Biochemist: The target is the Coenzyme Q-binding protein COQ10 START domain-containing protein from Micromonosporaceae.

Target sequence: MRTIQVAARTTLSADAAFDRIKRLEDEWTLPFRGGSIHWRQRSEQAPTERRVSFTQTTGDFRSLSGAWRAMPTSEGCEVLVDLTYDVGVPIYDRILDPLIERVLARAVRTTVAGF

Starting nanobody, numbered sequentially along its chain: QVQLVESGGGLVQAGDSLRLSCAASGRISDDFVFGWFRQAPGKERERVASIHWGSGSTDYADSVKGRFTISRDNAKRTLYLQMNTLKPEDTAVYYCAAAHFGPFKYWGQGTQVTVSS

The predicted pose of the binder on its target:
Amino acid sequence: MRTIQVAARTTLSADAAFDRIKRLEDEWTLPFRGGSIHWRQRSEQAPTERRVSFTQTTGDFRSLSGAWRAMPTSEGCEVLVDLTYDVGVPIYDRILDPLIERVLARAVRTTVAGF
Amino acid sequence: QVQLVESGGGLVQAGDSLRLSCAASGRISDDFVFGWFRQAPGKERERVASIHWGSGSTDYADSVKGRFTISRDNAKRTLYLQMNTLKPEDTAVYYCAAAHFGPFKYWGQGTQVTVSS
């Protein structure tokens, strides 16, 4: 079980960033070591906090959950994503965790860059 | 931006084969993942198969393993789904989709596959 936090900045307002976050598709993939990791997630919105939480419903993780938040800054918005996941293969956890963390972080930053 | 156009759907009988195609245009890189999804009336959309554009590595839903084959032609920028031994349960609208590190953002309009018993 690991918890990571990824931050990315955008020039969008916090309200505009939140609108993009709540419209994200529920089907996800990460290219990984010449293959891919897939999951489908369910999301729940908390608009007053500009927050969208999500949980894997089907996919390659034993468990995956997290939340997006959009927080105003002087230059636009900071998008923060908390992720908690379990790969479910204990013998490989030390080897896989740094690699999976990097691809998850890249996926968040790439998504925000596409806003 | 990526645009996707499916073709090859139709009406077939149980046991028949059918091949779907998906023409991709726009900017595609080696770390894209392409997939075929399907949605039957009243059901949630489900992933059928996926392929990593660069490596050609594939993954399949259990319900289609051994019957369906996903492939791609990098030069023609085309994705294929070979569907063998079709069953009435395979009846659905089939969608081509693409993702670049994260959500499947790009979707085709879909092609209907109908398998009669």

Structural biologist: Every structure and binding outcome here is a computed prediction, with no experimental measurement behind it.

Biochemist: What happens with His52→Tyr + Phe101→Val + Pro103→Arg in the nanobody?

Structural biologist: That mutant is expected to be a much weaker binder, with no reliable placement on the target. In the starting design, CDR2's His52 only grazes the target, while in CDR3 Phe101 lies against target Pro31, Val103, Arg106 and Ala107, and Pro103 rests on target Trp28. Disturbing this packing may be costly, but the three effects can't be separated.

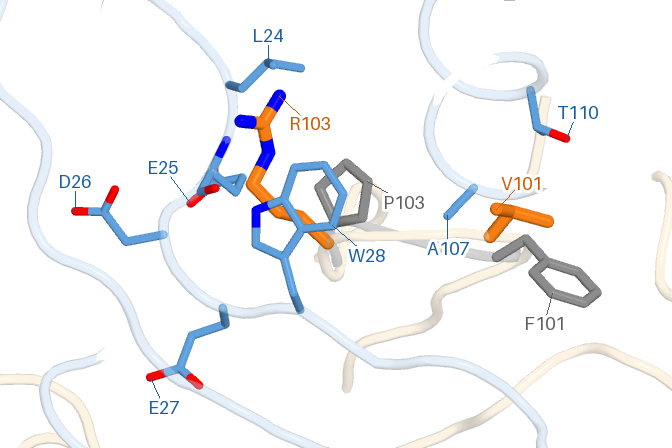
Phe101→Val and Pro103→Arg are overlaid on the earlier pose near target Trp28 and Ala107, with old side chains gray, new ones orange and target residues blue. Only one of the repeated predictions is pictured each time, with dashes for its possible hydrogen bonds; the text counts only contacts that most of the models share.

Biochemist: And Gly102→His alone?

Structural biologist: A much weaker binder is predicted, again without a dependable pose. Gly102 in CDR3 forms a backbone-to-backbone hydrogen bond with Thr29 on a target strand. That close approach probably needs glycine's small size or conformational freedom.

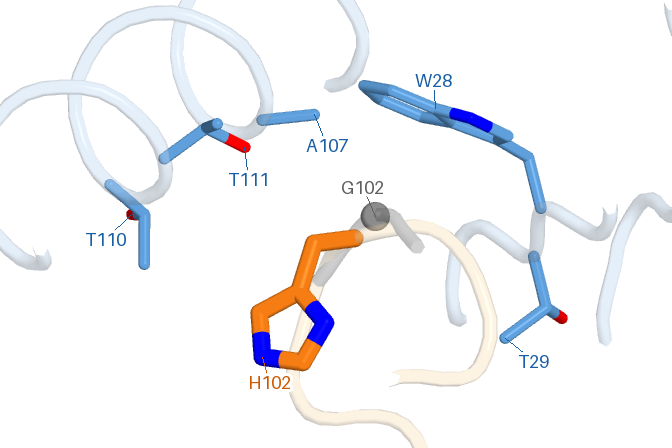
Gly102→His is overlaid on the earlier pose beside target Trp28, Thr29 and Thr110.

Biochemist: How does Phe104→Lys fare?

Structural biologist: It is expected to bind far more weakly, and its position is uncertain. CDR3's Phe104 pairs its backbone with target Glu27 and lays its ring across Glu27, Trp28 and Thr29. Lysine could complement the glutamate's charge, but apparently can't replace that broad, flat surface.

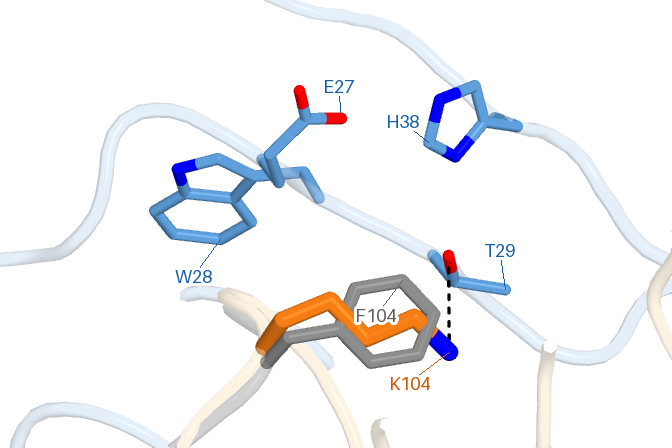
Phe104→Lys is shown with target Glu27, Trp28 and Thr29.

Biochemist: What about His52→Tyr + Phe104→Val + Lys105→Thr?

Structural biologist: The prediction is a much weaker binder with no trustworthy pose. His52 and CDR3's Lys105 have only glancing contacts to lose, the latter with target Gly114. Losing the Phe104 ring is the likeliest cause, though this mutant doesn't isolate it.

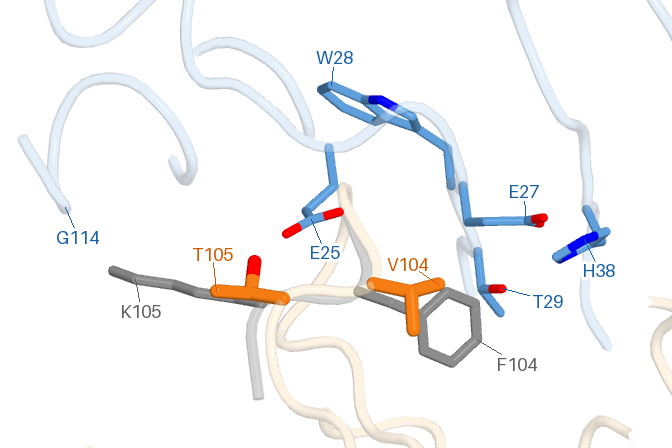
Phe104→Val and Lys105→Thr appear with target Glu27, Trp28, Thr29 and Gly114.

Biochemist: What does Ser50→Leu do?

Structural biologist: In this background it is expected to make a much weaker binder, with no convincing pose. Ser50 in CDR2 hydrogen-bonds to His38 on a target strand. Leucine lacks the hydroxyl and takes more room, either of which could matter.

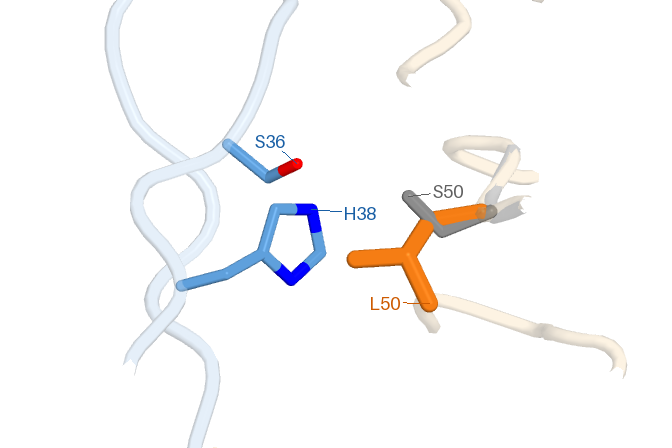
Ser50→Leu is overlaid on the earlier pose near target Ser36 and His38.

Biochemist: And Ala99→Val?

Structural biologist: This one is also predicted to be a far weaker binder and can't be placed reliably. Ala99 in CDR3 merely brushes target Thr29, so its contacts explain little. A branched side chain might crowd the loop.

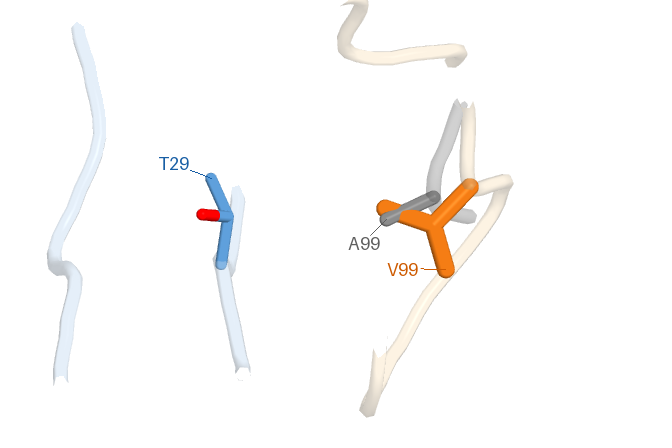
Ala99→Val is shown beside target Thr29.

Biochemist: What comes of Ser55→Trp?

Structural biologist: It is expected to be a stronger binder and becomes the working design. Ser55 in CDR2 touches target Gly34 and hydrogen-bonds to its backbone. Tryptophan gives that up to spread over target Pro31, Phe32 and Arg33, where a strand runs into a loop. Its large ring plausibly buries more surface. Framework Arg45 also gains a salt bridge to target Glu27.

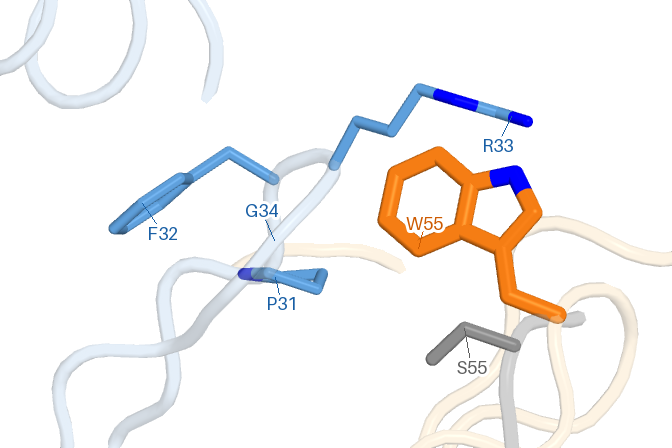
Ser55→Trp is shown with target Pro31, Phe32, Arg33 and Gly34.

Biochemist: On that design, what about His100→Tyr + Phe101→Arg?

Structural biologist: The pair gives what is expected to be a stronger binder, and both carry forward. In CDR3, Tyr100 packs against Thr110 of the target helix, which histidine only skimmed. Arg101 drops phenylalanine's contacts with target Pro31, Val103 and Ala107, and lies along Arg106 and Thr110. The added packing may outweigh the like charges of the two arginines and the loss of Arg45's bridge to target Glu27, but neither substitution can take sole credit.

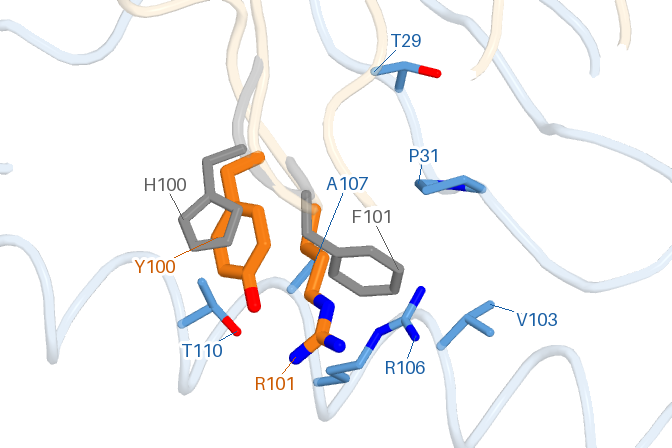
His100→Tyr and Phe101→Arg appear with target Pro31, Arg106 and Thr110.

Biochemist: How about Tyr100→Glu + Arg101→Tyr?

Structural biologist: A weaker binder than the working design is expected. Glu100 makes no lasting target contact, while Tyr101 recovers the contacts phenylalanine had. Neither packs on target Thr110, which suggests that covering it matters. Arg45 also switches its salt bridge from target Glu25 to Glu27.

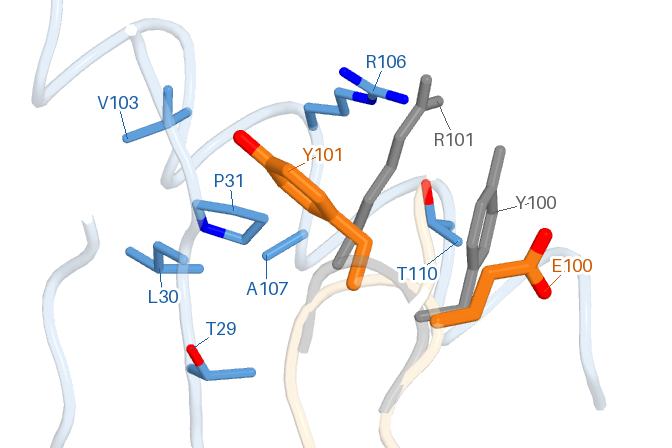
Tyr100→Glu and Arg101→Tyr are shown with target Pro31, Val103, Arg106 and Thr110.

Biochemist: And Arg101→Phe + Pro103→Arg?

Structural biologist: That is predicted to be a much weaker binder, lacking a credible pose. Phenylalanine fits at 101 in earlier designs, so suspicion falls on replacing Pro103, whose ring sits on target Trp28 and probably stiffens CDR3.

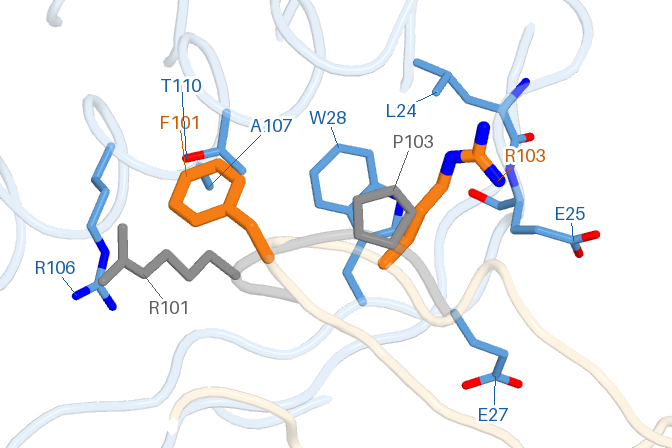
Arg101→Phe and Pro103→Arg are overlaid on the earlier pose near target Trp28, Arg106 and Thr110.

Biochemist: What do you get from Arg101→Ser + Pro103→Leu + Phe104→Lys?

Structural biologist: Far weaker predicted binding, with no settled pose. The side chains that meet the target's helix and its Glu27 to Thr29 stretch all change together. Given its earlier result, Phe104→Lys might be enough to explain this.

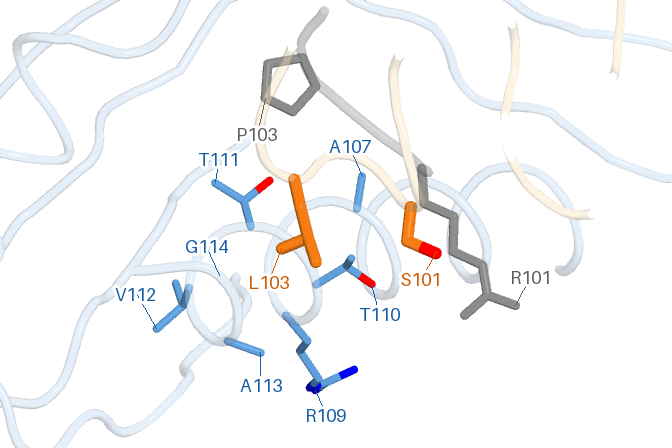
Arg101→Ser and Pro103→Leu are overlaid on the earlier pose near target Ala107, Thr110 and Thr111.

Biochemist: What does Ser50→Leu do in the current working design?

Structural biologist: Here it is expected to be a weaker binder, though it keeps a pose. Leucine packs against target His38 in place of serine's hydrogen bond, and Trp55 loses touch with target Pro31. By itself, that looks like a poor trade.

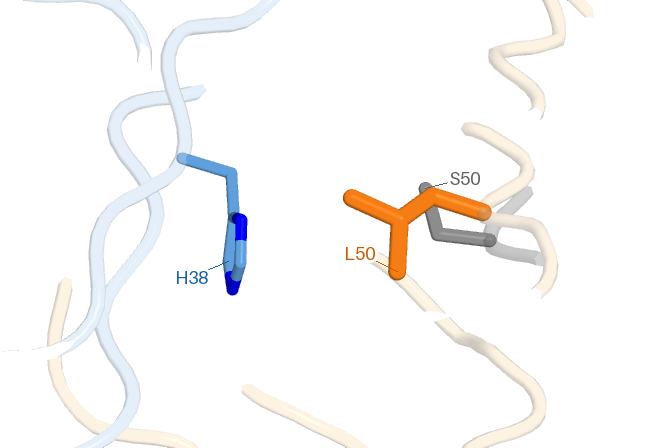
Ser50→Leu is shown next to target His38.

Biochemist: And Trp55→Gly + Arg101→Phe + Phe104→Trp?

Structural biologist: Together they are expected to yield a much weaker binder. Gly55 holds none of tryptophan's contacts, whereas Phe101 lies on target Pro31, Arg106 and Thr110, and Trp104 keeps the backbone bond and packing of Phe104. Elsewhere, Val33 leaves target Pro31 and Trp107 leaves target Glu27. New hydrogen bonds, from Ser57 to the target's Gly34 backbone and from Tyr100 to target Arg106, evidently don't compensate. Losing Trp55 is a plausible cause, but isn't isolated.

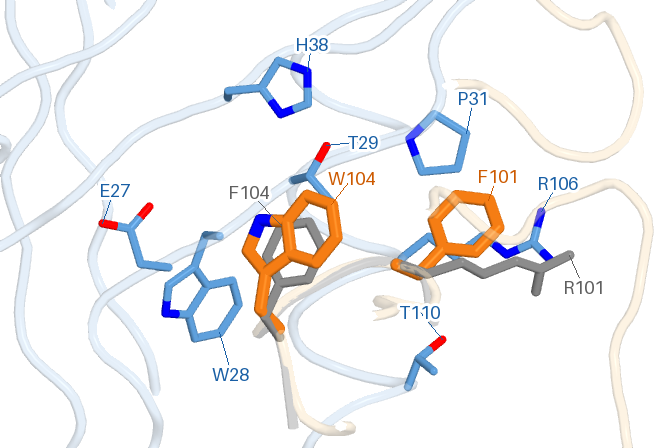
Arg101→Phe and Phe104→Trp appear with target Glu27, Trp28, Thr29, Pro31 and Arg106.

Biochemist: What about Arg101→Gln + Pro103→Thr?

Structural biologist: The mutant is predicted to bind much more weakly and has no reliable pose. Glutamine shortens the side chain lying along the target helix, and threonine removes the proline ring from target Trp28. Every Pro103 replacement so far loses the pose, although always alongside other substitutions.

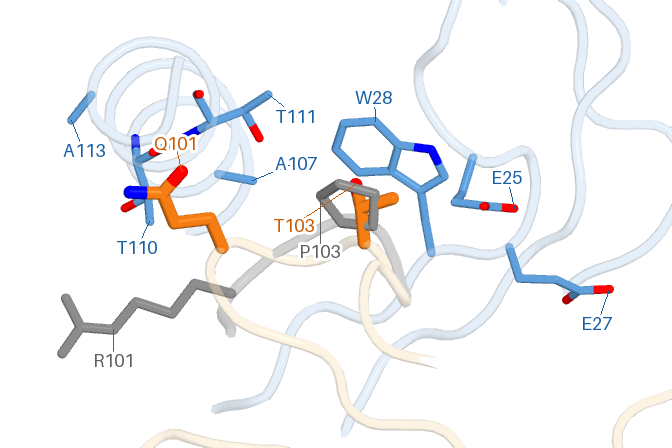
Arg101→Gln and Pro103→Thr are overlaid on the earlier pose near target Trp28, Ala107 and Thr110.

Biochemist: How does Phe34→Leu + Ser50→Leu + His52→Asn turn out?

Structural biologist: It is expected to be a stronger binder, and all three join the working design. His52 by now rests on target Pro31, but Asn52 hydrogen-bonds to the backbone of target Phe32 and Gly35, a job that suits its small amide. Leu50 packs on target His38, while CDR1 position 34 has no stable target contact either way. Trp55 shifts from target Pro31 and Phe32 toward Gly34, and Arg45 from target Glu25 to Glu27. Since Ser50→Leu alone is unfavorable, Asn52 is the likeliest source of the gain, though Leu34 could act indirectly.

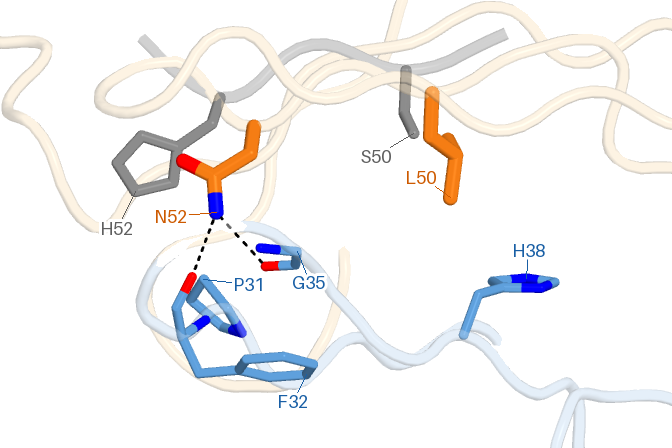
Ser50→Leu and His52→Asn are shown with target Pro31, Phe32, Gly35 and His38.

Biochemist: What happens with Asp31→Leu?

Structural biologist: A much weaker binder is expected. Asp31 in CDR1 forms a salt bridge with target Arg106, whereas leucine just grazes target Pro31. Asn52 also loses its bond to target Phe32, and Trp55 its contact with target Gly34, although binder Asp59 no longer sits near the like charge of target Asp60. The aspartate probably anchors this side of the interface and may offset the charge of Arg101.

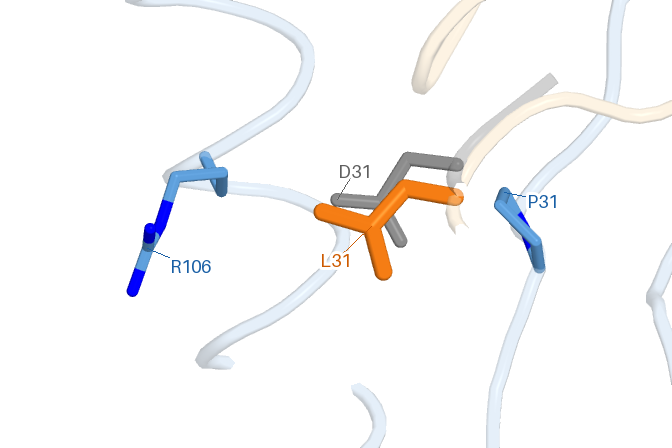
Asp31→Leu is shown with target Pro31 and Arg106.

Biochemist: And Phe104→Val by itself?

Structural biologist: It is predicted to be a far weaker binder, with no dependable pose. Valine is hydrophobic but presumably too short to cover target Glu27, Trp28 and Thr29. Taken with the lysine result, this points to a need for a broad ring.

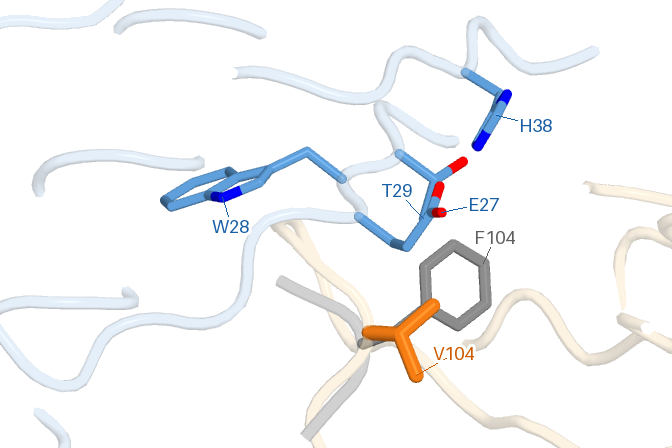
Phe104→Val is overlaid on the earlier pose beside target Glu27, Trp28 and Thr29.

Biochemist: What about Arg101→Ser alone?

Structural biologist: That is expected to be a weaker binder. Serine touches target Pro31 but gives up Arg106 and Thr110, while Pro103 picks up target Thr111. Arginine's reach along the helix seems worth more than relief from the like charge.

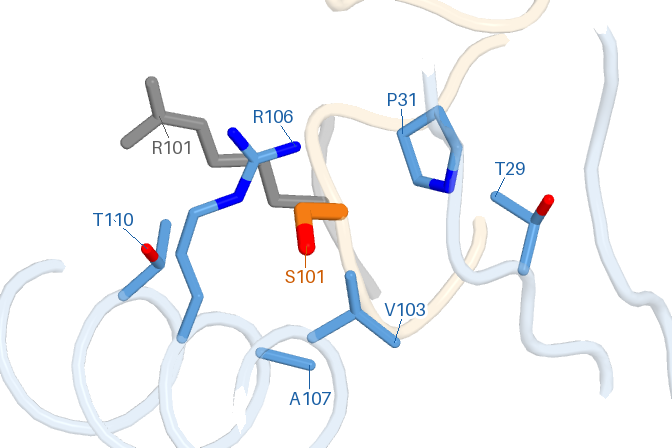
Arg101→Ser is shown with target Pro31, Arg106 and Thr110.

Biochemist: Which design is best overall?

Structural biologist: The one carrying Phe34→Leu + Ser50→Leu + His52→Asn + Ser55→Trp + His100→Tyr + Phe101→Arg. It is expected to be a much stronger binder than the starting nanobody, and its interface is modelled with confidence.

Final sequence: QVQLVESGGGLVQAGDSLRLSCAASGRISDDFVLGWFRQAPGKERERVALINWGWGSTDYADSVKGRFTISRDNAKRTLYLQMNTLKPEDTAVYYCAAAYRGPFKYWGQGTQVTVSS

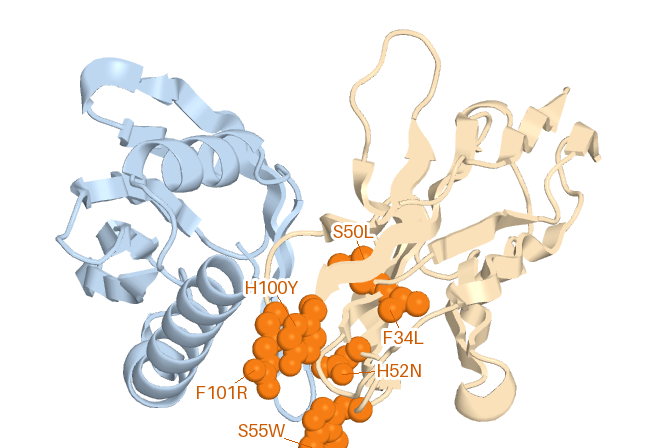
The whole final complex is shown with the target pale blue, the binder pale orange and side chains that differ from the start as orange spheres.

Biochemist: So what does this target want from a binder?

Structural biologist: The predictions favor a CDR3 that pairs its backbone with the target strand at Glu27 and Thr29. That means glycine at 102, an aromatic ring at 104, with phenylalanine best supported, and probably proline at 103 against target Trp28. Toward the target helix, they favor aspartate at 31 for Arg106, and large side chains at 100 and 101, here tyrosine and arginine, reaching Thr110.

In CDR2, they favor tryptophan at 55 over target Arg33 and Gly34, and probably asparagine at 52 to bond with the neighboring target backbone. Leucine at 50 is favored only together with Leu34 and Asn52. Framework Glu44 and Arg45 form salt bridges to target Arg40 and Glu27, though neither is varied.

The predictions argue against adding bulk at binder positions 99 and 102, removing the ring at 104 or the negative charge at 31, and shrinking Arg101, even though its charge looks mismatched.